The target is the transcription elongation factor GreA from Mollicutes, in a sequence that may be one domain of the protein. Everything here about structure, binding and the effect of a mutation is computed; nothing has been measured.

Target sequence: MAKEIILTQEGIEELKHELKHLLEVVRPQVIEELVEARNQGDLSENADYDAARNRQAEVEARIKELETMISKAKLIEDSSTTDGAIKIGSKVKFIMLNTKQTREVKIVGAVEADPFKGLISNESPIAKAILGKKVGESVEVKDINAPYSIEIKEVN

Starting binder: SDEDRRLLARLMKEYGLAGDSVDAMMEEFEVYLGLIPVQPKTPADMEAAMREFLRRMKELRAQ

Co-folded model of the target and the binder:
Amino acid sequence: MAKEIILTQEGIEELKHELKHLLEVVRPQVIEELVEARNQGDLSENADYDAARNRQAEVEARIKELETMISKAKLIEDSSTTDGAIKIGSKVKFIMLNTKQTREVKIVGAVEADPFKGLISNESPIAKAILGKKVGESVEVKDINAPYSIEIKEVN
Amino acid sequence: SDEDRRLLARLMKEYGLAGDSVDAMMEEFEVYLGLIPVQPKTPADMEAAMREFLRRMKELRAQ
Repeated sequence: MAKEIILTQEGIEELKHELKHLLEVVRPQVIEELVEARNQGDLSENADYDAARNRQAEVEARIKELETMISKAKLIEDSSTTDGAIKIGSKVKFIMLNTKQTREVKIVGAVEADPFKGLISNESPIAKAILGKKVGESVEVKDINAPYSIEIKEVN
Repeated sequence: SDEDRRLLARLMKEYGLAGDSVDAMMEEFEVYLGLIPVQPKTPADMEAAMREFLRRMKELRAQ
């Protein structure tokens, strides 16, 4: 069940931006196209009318989808920080102190998480170790089979 | 541990990855464990985690 949608603050803002664009730009354009196609008088054979109707359906469906996702995700929108500390939604570049390999992750909710895409849950051991930390800090990633240490190089 | 390393080596053979360095794959697996929210607690959990890791590694190489 997808009753709860956990999104980053940036993700919610991107959805709101897309919704605004659809409402203010795309939907009015498609409505104008549909009205002009209707004025041609023969709708059964009018490819422009069929195309405009299909675009209208796609736009209206996307608008409904975005409204639903934003409504279900509003709970986390007010969570913010300005002090440079790592939070949910942060992109973090760090170096493995034992191998000197650099890795980059983004902390997301469980629904978006995919460790092979660099998207990690806030409950993962690496996320637990770095949440609340800042650039330049070294931390040990604990509660795993073989603990290791990392140094935070960038937070975006 | 030596037991985990031996298990990974056996599973690497099962997934057709026997030509890879076991030590290098073990390093990648330990990073992977830090990236997932649920940690293996039993030997059966550890094997399941290694199988999922190797399955995803094989899928990525097929792309």

The starting design is a 63-residue minibinder and the first incumbent: each candidate is compared with the best design so far. Its second and third helices do most of the work. On helix 2, the binder's Y32 and L35 cover the target's P115, with Y32 also on F116 and L35 on I120 and I126. E28 forms a salt bridge with target R103, and G34 makes a backbone-to-backbone hydrogen bond with I126. On helix 3, F53, R56, M57 and L60 gather around target F116, and R56 also forms a salt bridge with D114. D4, on helix 1, hydrogen-bonds to N145.

**E30W, Y32L and L35H**

This candidate combines three helix 2 mutations: E to W at position 30, Y to L at position 32 and L to H at position 35. Binding-wise, the triple variant is predicted to be impaired, so the incumbent stays. W30 adds N145 to the old contact with A146, and L32 still covers P115 and F116. H35 keeps I120 and I126 but loses P115, while V31's backbone gives up its hydrogen bond to Y148. A more polar side chain at 35 may suit this greasy patch less well, but the three effects cannot be separated.

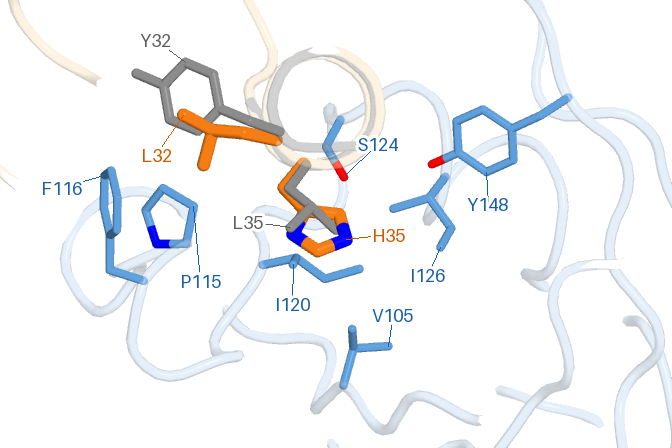
L35H and Y32L near target residues P115, F116, I120 and I126, with the old side chains gray, the new ones orange and the target's residues blue. Only one of the repeated predictions is pictured each time, with dashes for its possible hydrogen bonds; only those that persist from model to model count as bonds in the text.

**G34V**

The next mutation is G to V at position 34, late in helix 2. Predicted affinity for the G34V variant goes down, and the incumbent is retained. G34 has no side chain, and its backbone bonds to that of target I126. With valine, the model finds no reliable placement for the residue, so its new contacts cannot be read. The likely problem is added bulk where the backbone runs close to the target.

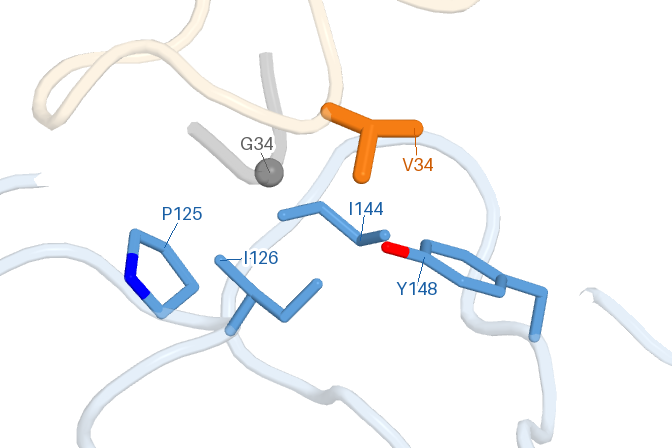
G34V, with target residues P125, I126, I144 and Y148.

**G34L**

Here the same glycine changes from G to L at position 34. When G34L is modeled, the complex with the target is predicted to be destabilized; the incumbent stands. Again the placement is too uncertain to say what replaces the backbone bond to I126. Leucine is larger than valine and just as greasy, so the result fits the same inference about bulk.

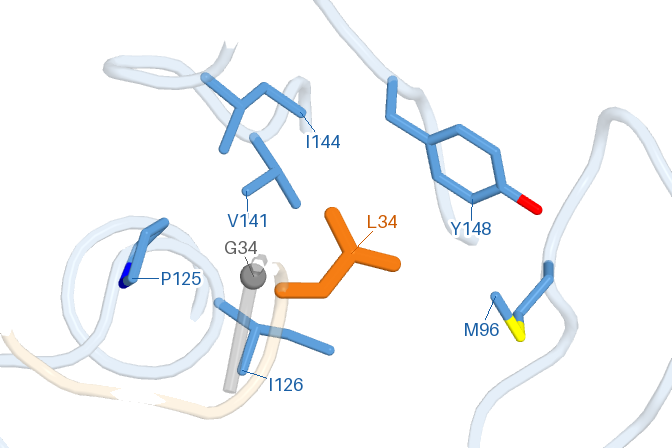
G34L, with target residues P125, I126, V141, I144 and Y148 among those drawn.

**G34Y**

This candidate carries G to Y at position 34. Binding-wise, the G34Y variant is predicted to be impaired, and it is not carried forward. No trustworthy position emerges for the tyrosine either. It brings an aromatic ring and a polar group, yet fares no better than the aliphatic side chains in direction, which suggests that size, more than polarity, is the obstacle.

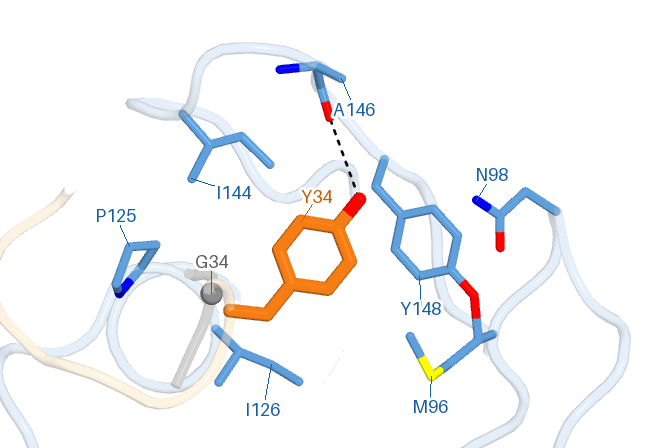
G34Y, with target residues N98, P125, I126, I144 and Y148 among those drawn.

**L8I**

The mutation is L to I at position 8, on helix 1. Predicted affinity for the L8I variant stays about the same, so the incumbent remains. Neither side chain holds a steady contact with the target. The two are also alike in size and greasiness, which probably explains the small effect.

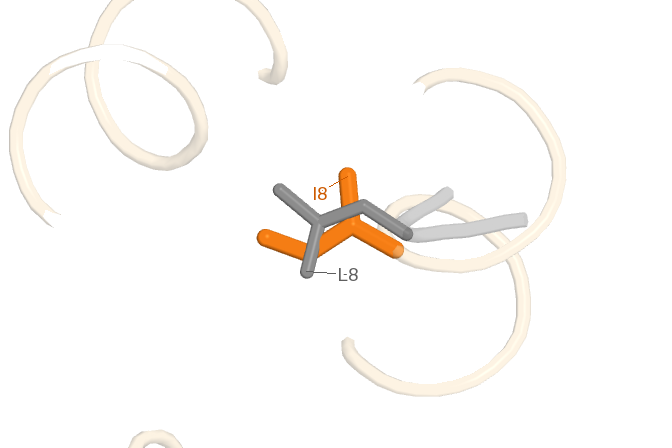
L8I on the binder, with no target residue close enough to be drawn.

**E30N**

Now position 30 changes alone, from E to N. When E30N is modeled, the complex is predicted to be more or less unaffected, and the incumbent is kept. E30 rests against target A146; N30 only grazes A146 and Y148. The lost contact is with a small, uncharged residue, so glutamate's charge probably earned little there.

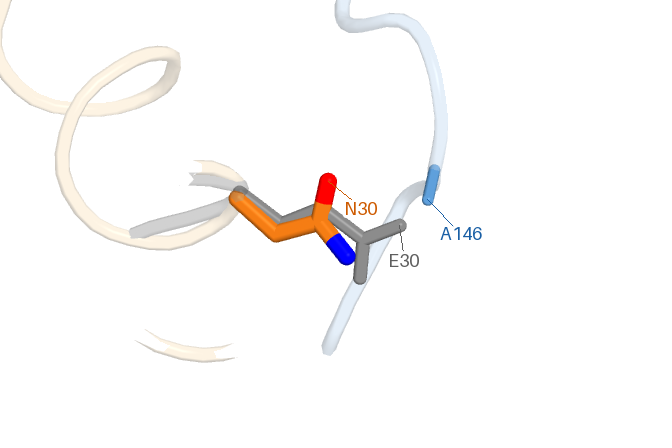
E30N beside target residue A146.

**Y32H**

This candidate has Y to H at position 32. Binding-wise, the Y32H variant is predicted to be about unchanged, and the incumbent stays. H32 still lies against P115 and F116, perhaps because it too offers a flat aromatic ring. Around it, the binder's I36 gains P115, while M57 and L60 lose their contacts with F116.

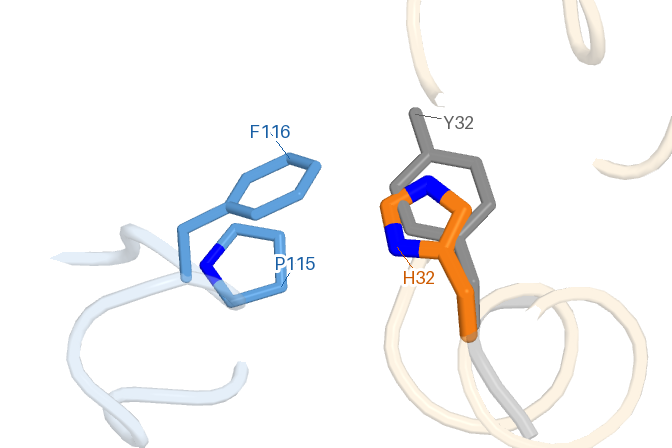
Y32H beside target residues P115 and F116.

**E30N, L35E and L60R**

Three mutations come together: E to N at position 30, L to E at position 35 and L to R at position 60. Predicted affinity for the triple variant goes up, and it becomes the new incumbent.

The side chain of N30 now hydrogen-bonds to the backbone of A146. E35 keeps P115 and I120, loses I126 and forms a salt bridge with R103, as opposite charges can. R60 still rests against F116. In exchange, E28 loses its own salt bridge with R103, and V31 loses both R103 and its backbone bond to Y148. E30N alone made little difference, so it does not account for the gain by itself; how the rest divides is unknown.

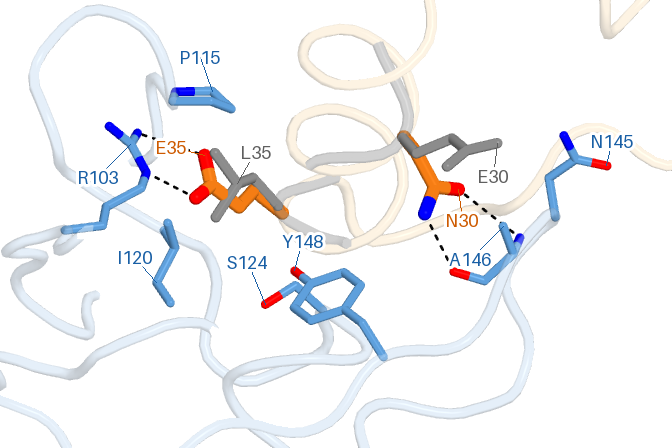
L35E and E30N, with target residues R103, P115, I120, N145 and A146 among those drawn.

**L33W**

On the new incumbent, L changes to W at position 33 in helix 2. When L33W is modeled, the complex is predicted to be destabilized, so the incumbent is unchanged. L33 merely brushes P125, I144 and N145. W33 settles against N145, and E35 picks up I126. More contact does not help here; tryptophan's bulk may be poorly accommodated, though the contacts do not prove it.

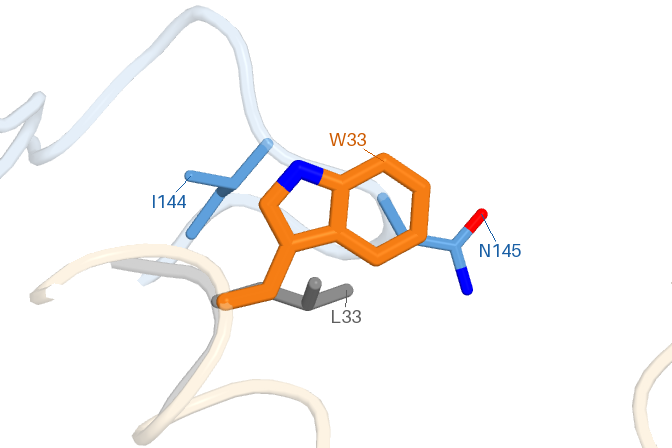
L33W beside target residues I144 and N145.

**E35M**

The mutation is E to M at position 35. Binding-wise, the E35M variant is predicted to be improved, and it takes over as the incumbent.

M35 gives up the salt bridge with R103 but stays on P115 and I120. E28 recovers its salt bridge with R103, E27 reaches T99, and N30's backbone bonds to Y148. Against that, N30's side chain loses A146 and P37 loses S121. A plausible reading is that uncharged methionine suits the greasy P115 and I120, leaving E28 to answer the charge on R103.

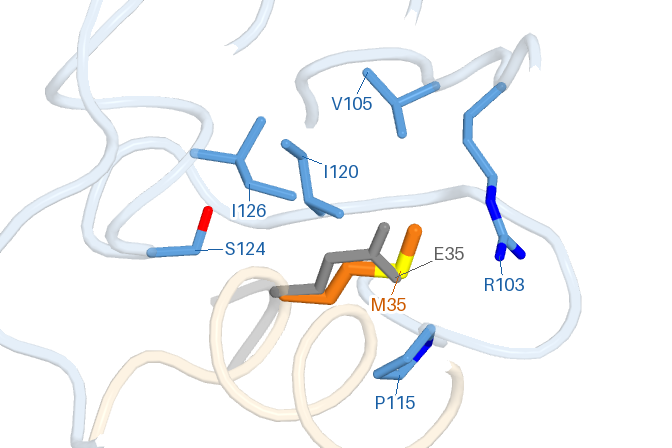
E35M, with target residues R103, P115, I120 and I126 among those drawn.

**E28K**

Here E becomes K at position 28. Predicted affinity for the E28K variant goes down, and the incumbent holds. E28 pairs with target R103; K28 finds no steady partner, and N30's backbone loses its bond to Y148. The likely cause is charge: lysine and arginine are both positive and repel.

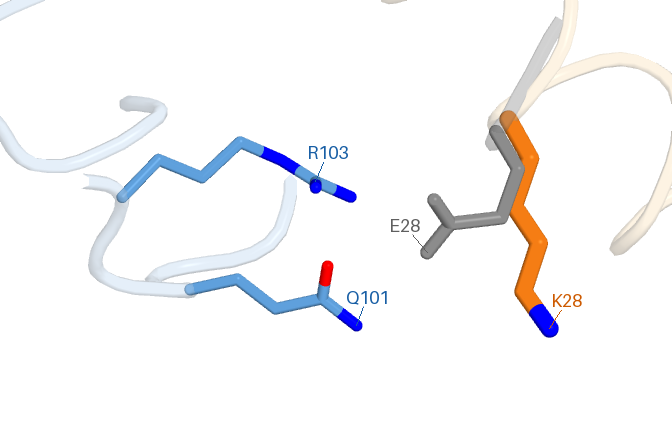
E28K beside target residues Q101 and R103.

**S1G**

The mutation is S to G at position 1, at the start of the chain. When S1G is modeled, the complex is predicted to be stabilized, and this variant becomes the incumbent. Neither residue has a steady contact with the target, so the interface offers no explanation for the gain.

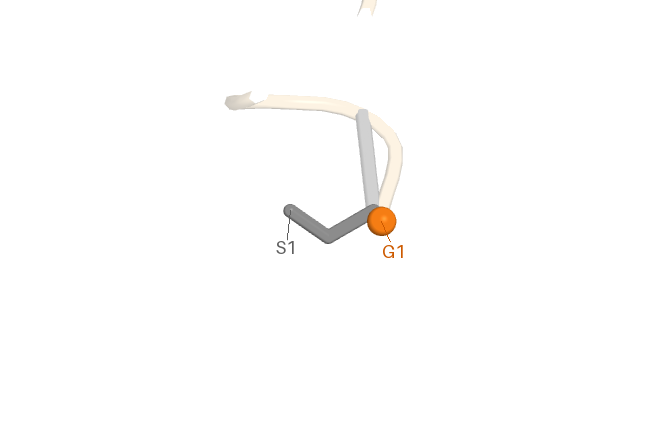
S1G on the binder, with no target residue close enough to be drawn.

**R56K**

On helix 3, R changes to K at position 56. Binding-wise, the R56K variant is predicted to be impaired, so R56 stays in the incumbent. K56 still lies against F116 but loses the salt bridge with D114, although I36 gains P115. Both side chains are positive, so charge alone seems insufficient; arginine's larger charged group may serve better.

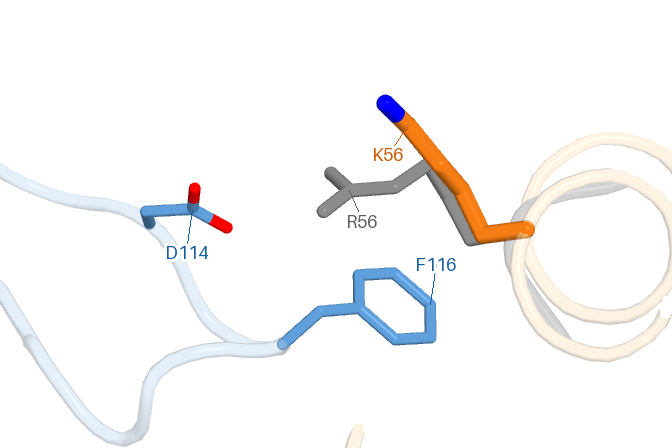
R56K beside target residues D114 and F116.

**P37S**

In the loop after helix 2, P changes to S at position 37. Predicted affinity for the P37S variant stays about the same, and the incumbent is kept. P37 rests against E123, whereas S37 hydrogen-bonds to S121. One modest contact seems to replace another.

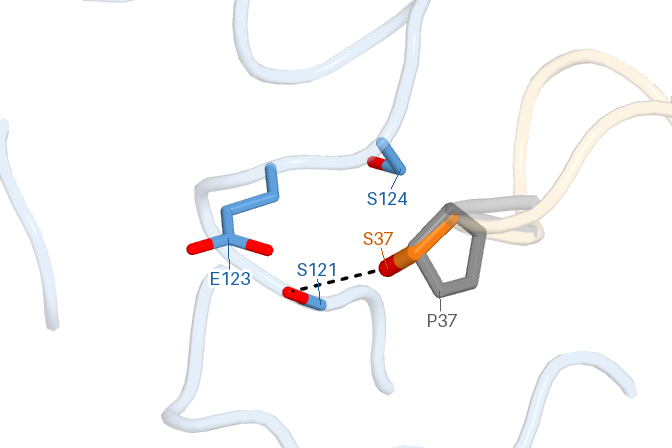
P37S beside target residues S121, E123 and S124.

**R56E**

Position 56 now changes from R to E. When R56E is modeled, the complex is predicted to be destabilized, and the incumbent stays. E56 still touches F116 but cannot pair with D114, since both are negative. R60 gains a hydrogen bond to F116's backbone and I36 gains P115, but F53 and M57 lose F116, and V31's backbone loses Y148.

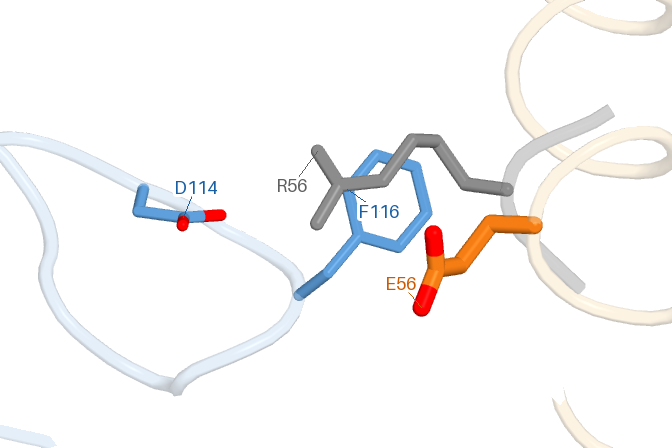
R56E beside target residues D114 and F116.

**E27D, I36A and F53Y**

This candidate combines E to D at position 27, I to A at position 36 and F to Y at position 53. Binding-wise, the triple variant is predicted to be severely impaired, and the incumbent remains. D27 loses the hydrogen bond to N98 and only skims T99; A36 no longer reaches P115; Y53 stays on F116. V31 loses R103 and its backbone bond to Y148, and P37 loses E123. Shorter side chains at 27 and 36 may leave gaps, but no single mutation can be blamed.

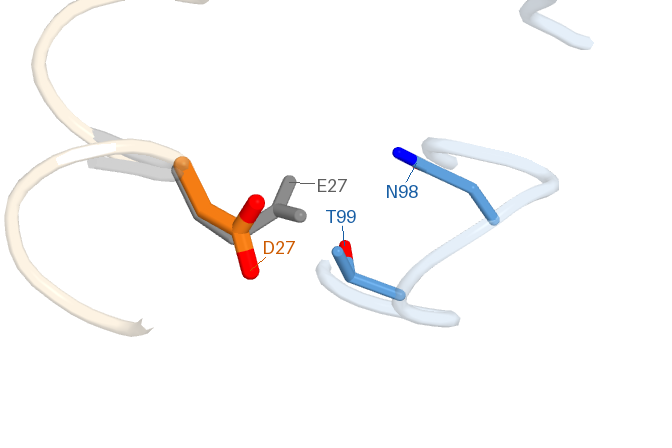
E27D beside target residues N98 and T99.

**M35S**

The mutation is M to S at position 35. Predicted affinity for the M35S variant goes down, leaving the incumbent in place. S35 keeps P115 but loses I120, probably because it is small and polar. P37 gains S121, while E27 loses its bond to N98 and V31 loses both R103 and its backbone bond to Y148.

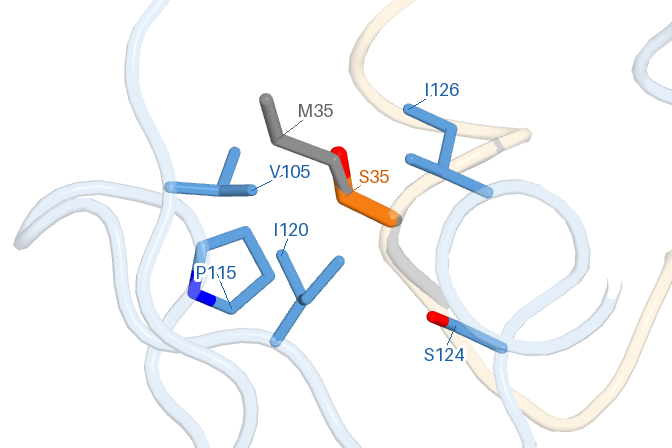
M35S, with target residues P115, I120, S124 and I126 among those drawn.

**What this target wants from a binder**

The best design overall is the incumbent that carries S1G, E30N, L35M and L60R. It is predicted to bind far better than the starting design.

Final binder: GDEDRRLLARLMKEYGLAGDSVDAMMEEFNVYLGMIPVQPKTPADMEAAMREFLRRMKERRAQ

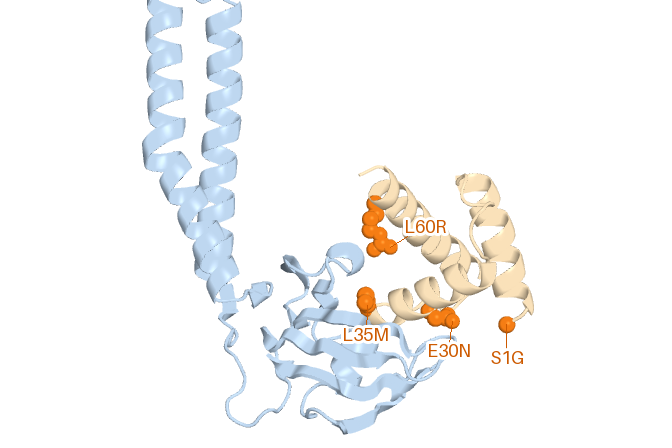
The whole final complex, with the target pale blue, the binder pale orange and the side chains that differ from the start shown as orange spheres.

The predictions favor a binder that matches charge at two points and greasy surface between them. Position 28 wants a negative side chain for target R103, and lysine is disfavored. Position 56 wants arginine, which serves both D114 and F116; neither lysine nor glutamate replaces it.

Position 34 wants glycine, since all three larger residues tried there are disfavored. Position 35 favors methionine over glutamate or serine against P115 and I120, though methionine and the original leucine are never compared directly. Position 32 sits on P115 and F116 and accepts tyrosine or histidine about equally.

Tryptophan at 33 is best avoided. Positions 8 and 37 tolerate the single changes tried, as does 30 with asparagine. Arginine at 60 belongs to a successful combination, but its own share is untested. Glycine at position 1 is favored for reasons the contacts do not show. The shared loss from changing 27, 36 and 53 advises caution there without showing which one matters most.